Target: ribonuclease VapC from Alphaproteobacteria.

Target sequence: MIVDTNVLVRAWSGDDERQALQARSQITAAERVFVSNTALCEFVWVARQIYRQKRVDIAQAIRLLIADERIIVDRPAIEEGLAFLDAGGDFADGVIEFEGRKLGGDTFVTFDKRAASIIRAKGRECVLLSAD

Starting minibinder sequence: MTKEEYVKKFSEIAKKDIENGVDVDPNIAYVLLAFMAGVEISKDPEISKDDDESNFSYALEVAKKAKKAVKKYLKELKKNQ

Predicted starting complex, target first:
């Protein structure tokens, strides 16, 4: 079973009781639930921007989710996203940087001071651009 | 709402899930219950929790207690069949 972002959002928030029930029914019946990096990044964005959830709560929720043996994710990518949340950054930036490194990239280029600080603290190459 | 009121609410949600044929036995069912509790708790301006306790940690306690009550309920349904 491969889940899209909205299935995760309905199961997670409980908004729209009927859709939430359907989402929970499908997820609990599946032997394996595959969650892509794209779906999880989009989910975190919705949780942050629409549902105003705190980084610490999202990080705890994701850790509990991926600890379940039925949930199949790109674990190294998700761990980088979680490290960004823990450091006060954006989950997606950690996933993006990991995916770029996995493809053979070595330098993260960003306008975001916090993202640059996080990457540099890990001893990785980063170029911080300015809007000036 | 109090913690006891949240536990009662999410116990009733889980009981309705059983009645609709949702499998509540896998650990993921508990995880999803904790997620829903966490969202509702984050919106509650009158919640009674410690200043240092995260909303999700509080939600985990609610979900654990609700799961225990639901397991008892499920056991009683089996006895009546």
């Amino acid at each position: 079973m491969i889940v899209d972002t909205n299935v995760l959002v309905r199961a997670w928030s409980g908004d729209d009781e009927r859709q939430a029930l359907q989402a929970r029914s499908q997820i609990t019946a599946a032997e394996r639930v595959f969650v892509s990096n794209t779906a999880l990044c989009e989910f975190v964005w919705v949780a942050r921007q629409i549902y105003r959830q705190k980084r610490v709560d999202i990080a705890q929720a994701i850790r509990l989710l991926i600890a379940d043996e039925r949930i199949i994710v790109d674990r190294p990518a998700i761990e980088e996203g979680l490290a960004f949340l823990d450091a006060g950054g954006d989950f997606a930036d950690g996933v993006i940087e990991f995916e770029g490194r996995k493809l053979g990239g070595d330098t993260f280029v960003t306008f975001d001071k916090r993202a640059a600080s996080i990457i540099r603290a890990k001893g990785r190459e980063c170029v911080l651009l300015s809007a000036d | 709402m109090t913690k006891e009121e949240y536990v009662k609410k999410f116990s009733e949600i889980a009981k309705k899930d059983i009645e609709n044929g949702v499998d509540v036995d896998p650990n993921i069912a508990y995880v999803l219950l904790a997620f829903m509790a966490g969202v509702e708790i984050s919106k509650d301006p009158e919640i009674s929790k410690d200043d240092d306790e995260s909303n999700f940690s509080y939600a985990l306690e609610v979900a654990k207690k609700a799961k225990k009550a639901v397991k008892k309920y499920l056991k009683e349904l089996k006895k009546n069949q």

The structures and binding effects described here may be plausible, but all are computed rather than measured.

## Round 1

Q: How does the starting binder respond to N to Y at position 20 and S to Q at position 54?

A: It is predicted to bind far worse. Binder N20 lay against target L21, and binder S54 hydrogen-bonded to target Q60. The larger replacements may not fit, but the variant cannot be placed reliably. The starting design remains the current lead.

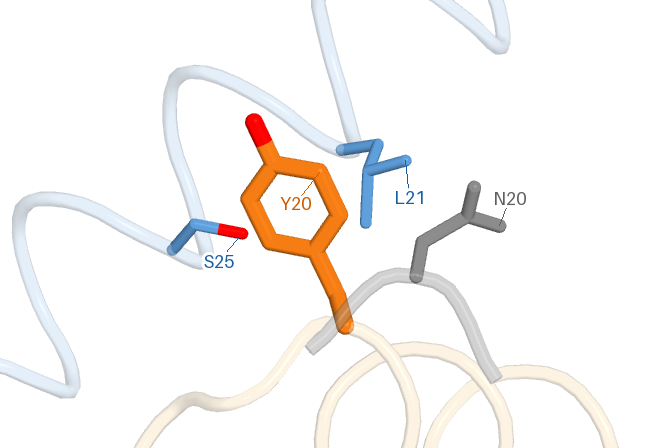
N to Y at position 20 near target L21 and S25, with the old side chain gray, the new one orange and target residues blue. These views use one predicted model apiece and draw its polar contacts as dashes; only those that persist from model to model count as bonds in the text.

## Round 2

Q: What follows from N to H at position 27 and S to L at position 42?

A: Predicted affinity is far lower. Binder N27 and S42, both in helix 2, hydrogen-bonded to target D68 and Q53, respectively. Leucine's side chain cannot form such a bond, though the uncertain pose leaves the cause open.

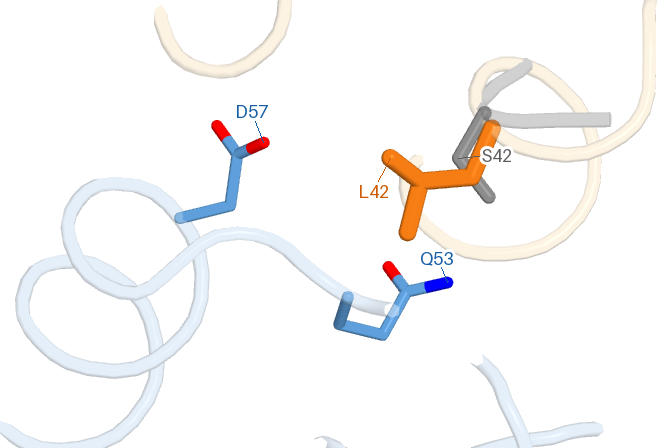
S to L at position 42, overlaid on the earlier pose, near target Q53 and D57.

## Round 3

Q: What about M to W at position 36 with S to N at position 54?

A: The pair is predicted to diminish binding greatly. Binder M36 nestled against target G14 and R24, its backbone bonded to that of target W12. Rigid tryptophan may not fit where flexible methionine does, but no dependable structure confirms this.

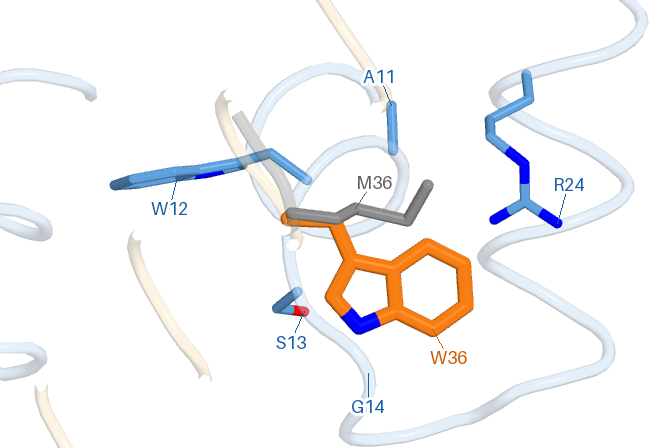
M to W at position 36 among target A11, W12, S13, G14 and R24.

## Round 4

Q: How do D to G at position 51 and S to A at position 57 fare?

A: The design is predicted to bind better and becomes the current lead, carrying both edits forward. Binder D51 had no lasting target contact, whereas G51 and nearby K49 now make backbone hydrogen bonds to target K54. Binder A57 gives up serine's bond to target Q60. Glycine's flexibility may let the loop settle closer, although neither edit is tested alone.

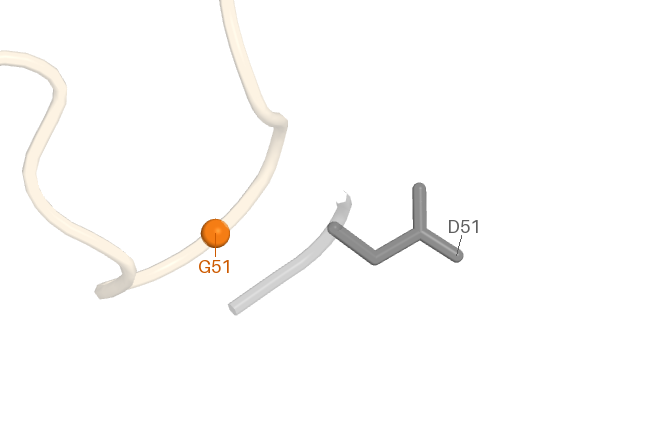
D to G at position 51, with the old binder overlaid on the new pose.

## Round 5

Q: What happens with D to E at position 17 and F to N at position 35?

A: Predicted affinity is much lower, and the pose is unresolved. Binder D17 formed a salt bridge with target R24, while binder F35 covered target W12, A61 and L65. Small, polar asparagine probably suits that hydrophobic patch poorly, and the longer glutamate may also contribute.

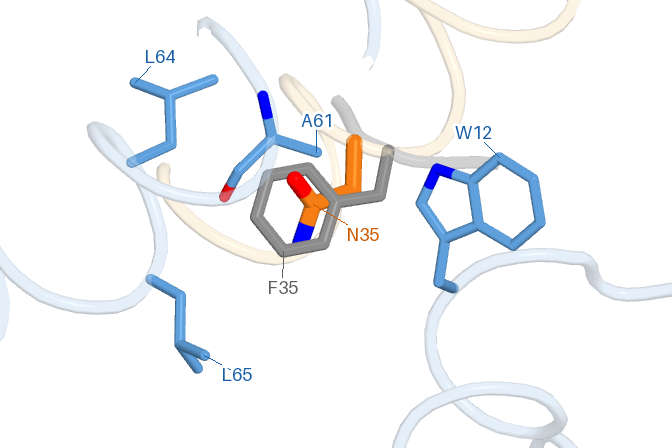
F to N at position 35 beside target W12, A61, L64 and L65.

## Round 6

Q: What is the effect of P to W at position 26 and L to M at position 60?

A: The variant is predicted to bind far more weakly. Binder W26 retains proline's contact with target R70, and binder M60 meets target L64 more fully than leucine did. However, hydrogen bonds from binder D23 to target T28 and binder N27 to target D68 disappear, perhaps because proline shaped that loop.

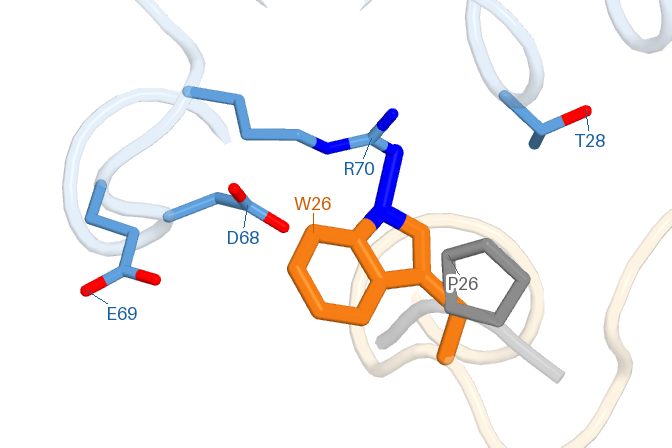
P to W at position 26 near target T28, D68, E69 and R70.

## Round 7

Q: What do K to R at position 49 and E to L at position 53 do?

A: They are predicted to diminish binding. Both binder positions lose their backbone hydrogen bonds to target K54, although binder F56 gains contact with target D57. Since the lost bonds involve backbone, the side chains may act indirectly through loop shape.

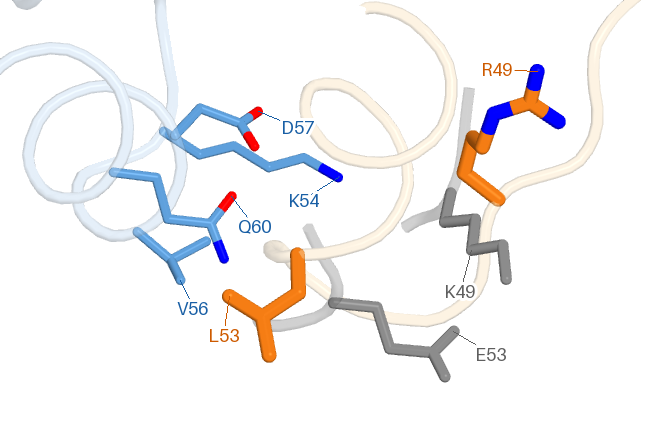
E to L at position 53 and K to R at position 49, with target K54, V56, D57 and Q60.

## Round 8

Q: How about S to N at position 42 with G to D at position 51?

A: Predicted affinity is far lower. Binder N42 trades serine's hydrogen bond to target Q53 for packing there and bonds to the backbone of target Y51 and R52. Restored binder D51 loses the backbone bond to target K54, consistent with a benefit from glycine without proving it.

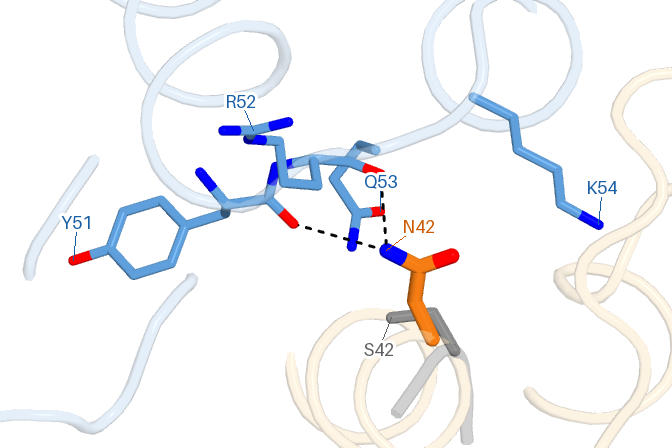
S to N at position 42 beside target Y51, R52, Q53 and K54.

## Round 9

Q: What results from P to N at position 26 and S to R at position 54?

A: This design is predicted to bind much worse. Binder N26 replaces proline's packing with hydrogen bonds to target T28 and R70. Binder R54, however, loses serine's hold on target V56, D57 and Q60, suggesting that arginine is too long here.

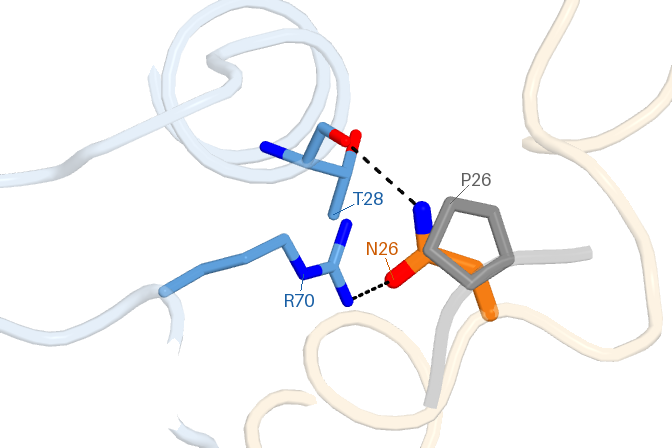
P to N at position 26 near target T28 and R70.

## Round 10

Q: How do M to Y at position 36 and F to Y at position 56 affect binding?

A: They are predicted to diminish it sharply, leaving no trustworthy pose. Binder F56 rested against target Q60, A61 and L64, where an added hydroxyl may be hard to accommodate. A ring replacing binder M36 could also crowd target G14.

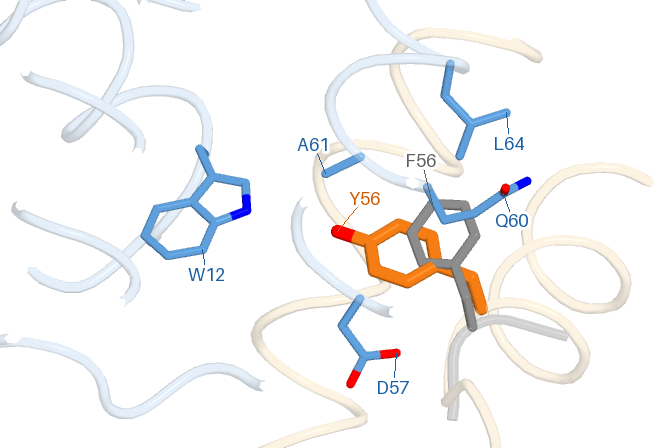
F to Y at position 56 among target W12, D57, Q60, A61 and L64.

## Round 11

Q: What comes of I to L at position 13 and L to H at position 60?

A: Predicted affinity is much lower. Binder position 13 grazes target R24 either way, while binder H60 loses leucine's light contact with target L64. These small differences do not explain so large a drop.

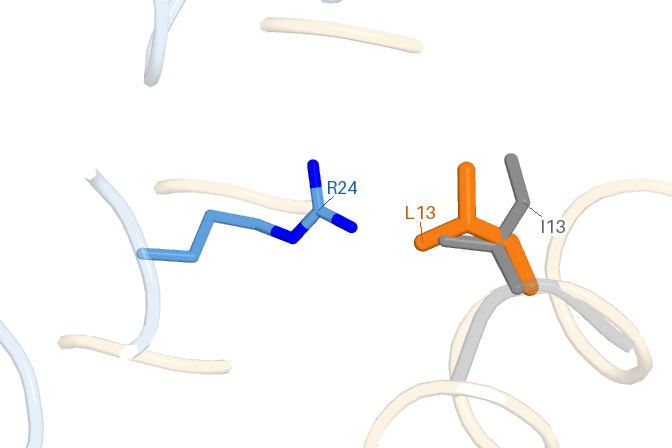
I to L at position 13 beside target R24.

## Round 12

Q: What about S to T at position 54 and F to W at position 56?

A: The variant is predicted to bind far more weakly. Binder S54 and F56 fitted along the target helix spanning V56 to L64. Extra bulk may disrupt that fit, but the new contacts cannot be trusted.

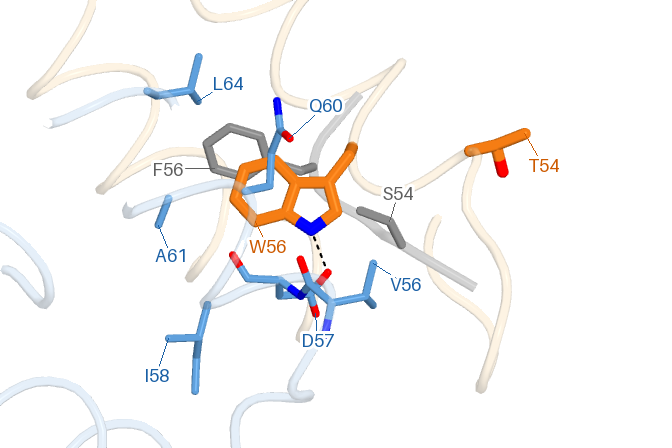
F to W at position 56 and S to T at position 54, near target V56, D57, Q60, A61 and L64.

## Round 13

Q: How do P to M at position 26 and E to K at position 53 turn out?

A: Predicted affinity is far lower. Binder M26 reaches target T28 as well as R70, but binder N27 and I28 lose their bonds to target D68. Binder K53 merely brushes target K54, losing the backbone bond, possibly through charge repulsion.

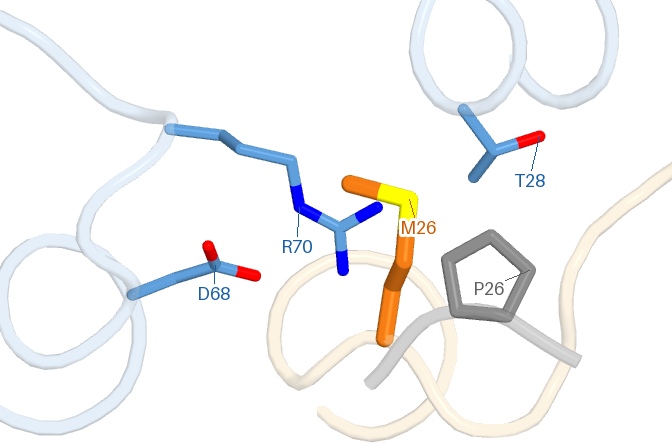
P to M at position 26 near target T28, D68 and R70.

## Round 14

Q: What follows from S to D at position 54 and Y to F at position 58?

A: The design is predicted to bind much worse, and its placement is uncertain. Binder Y58 had no persistent target contact, so suspicion falls on binder D54, which could repel target D57 where serine formed a hydrogen bond.

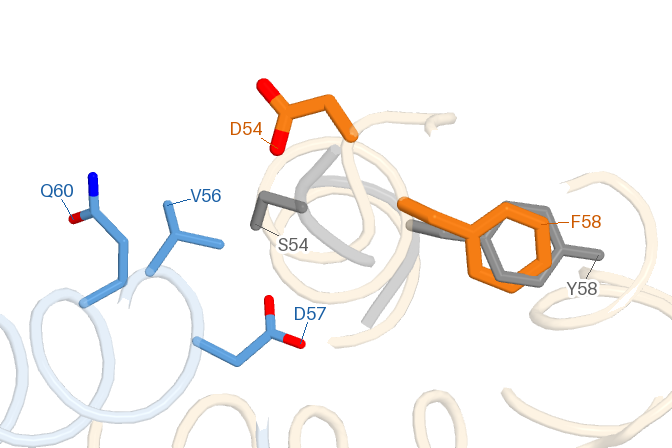
S to D at position 54 and Y to F at position 58, with target V56, D57 and Q60.

## Round 15

Q: What do D to T at position 23 and D to Y at position 52 do?

A: Together they are predicted to diminish binding greatly. Binder D23 made a backbone hydrogen bond to target T28, and binder D52 only skimmed target V56. Their loops may change shape, but without a reliable pose the cause is unclear.

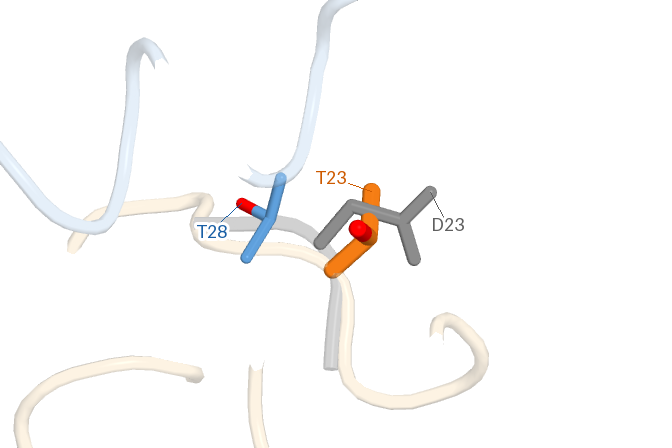
D to T at position 23 beside target T28.

## Round 16

Q: What happens with L to K at position 32 and F to Y at position 35?

A: Predicted affinity is far lower, with no settled pose. Binder L32 lay against target A11, R24 and I27, and binder F35 against target W12, A61 and L65. Burying a charge and a hydroxyl on this largely hydrophobic surface is probably costly.

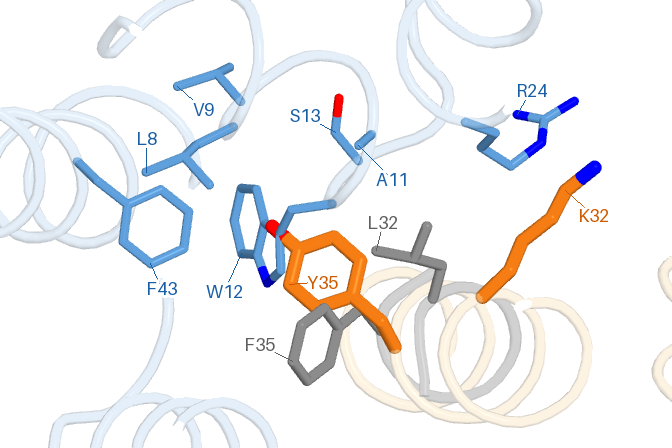
F to Y at position 35 and L to K at position 32, overlaid on the earlier pose, near target residues including A11, W12 and R24.

## Round 17

Q: How do K to N at position 16 and F to L at position 56 fare?

A: The design is predicted to bind far more tightly and becomes the current lead with both edits. Binder N16 loses lysine's salt bridge to target E17. Binder L56 stays against target Q60 and A61, releases L64, and adds packing and a backbone hydrogen bond to target D57. Binder F35 now reaches target L64, and binder V39 reaches target S13 and Y51, though hydrogen bonds to target D68 are lost. Smaller leucine may let the helices seat closer, but its contribution is not isolated.

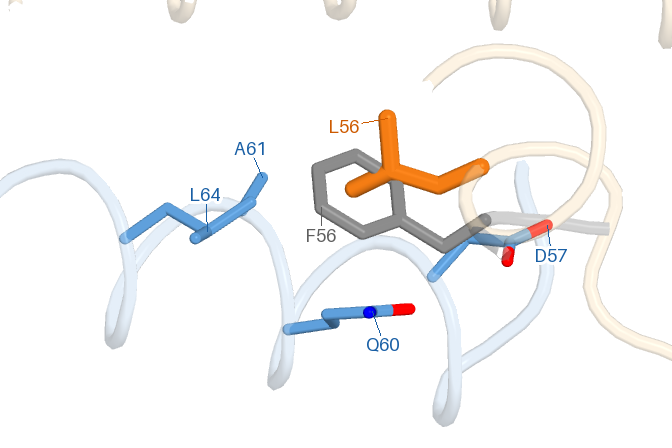
F to L at position 56 beside target D57, Q60, A61 and L64.

## Round 18

Q: What results from S to D at position 54 and L to F at position 56?

A: The variant is predicted to bind far worse than the current lead. Binder D54 loses serine's hydrogen bonds to target D57 and Q60. Binder F56 regains target L64 while binder F35 loses it. Either charge repulsion or the restored bulk could be responsible.

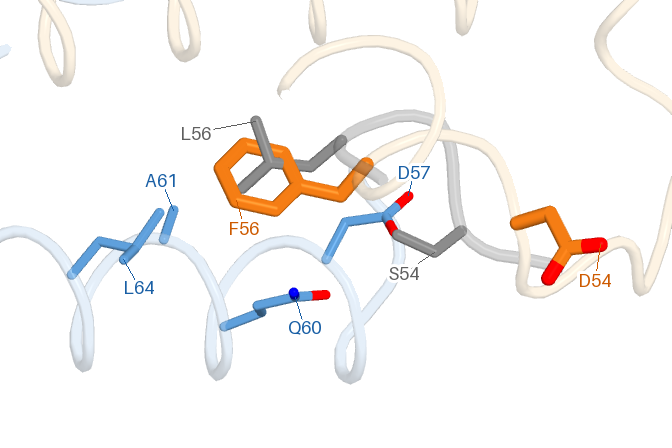
L to F at position 56 and S to D at position 54, near target D57, Q60, A61 and L64.

## What the predictions favor

The best design comes from round 17 and is predicted to bind far better than the start. It carries K to N at position 16, D to G at position 51, F to L at position 56 and S to A at position 57.

Final sequence: MTKEEYVKKFSEIAKNDIENGVDVDPNIAYVLLAFMAGVEISKDPEISKDGDESNLAYALEVAKKAKKAVKKYLKELKKNQ

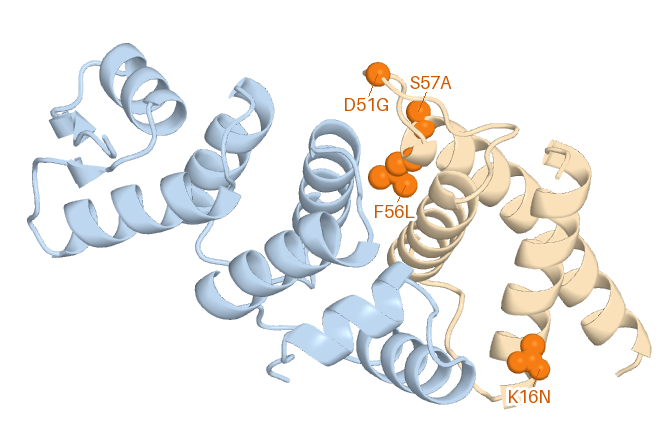
The final complex, with the target pale blue, the binder pale orange and side chains that differ from the start as orange spheres.

Because edits came in pairs, individual preferences remain inferences. The predictions favor a hydrophobic face on binder helix 2, with L32, F35, M36 and V39 covering the surface around target W12, I27 and L64. At binder position 56, they favor leucine over aromatic rings against target D57, Q60 and A61.

Around this core, they favor keeping acidic binder D17 opposite target R24, proline at binder position 26, and small polar binder S42 and S54 for hydrogen bonds to target Q53, D57 and Q60. Glycine at binder position 51 appears to help the loop backbone engage target K54.

They disfavor polar groups on the hydrophobic face, rings at binder position 36, and larger or charged replacements for binder S54. A new local contact is no guarantee of higher predicted affinity when bonds elsewhere are lost.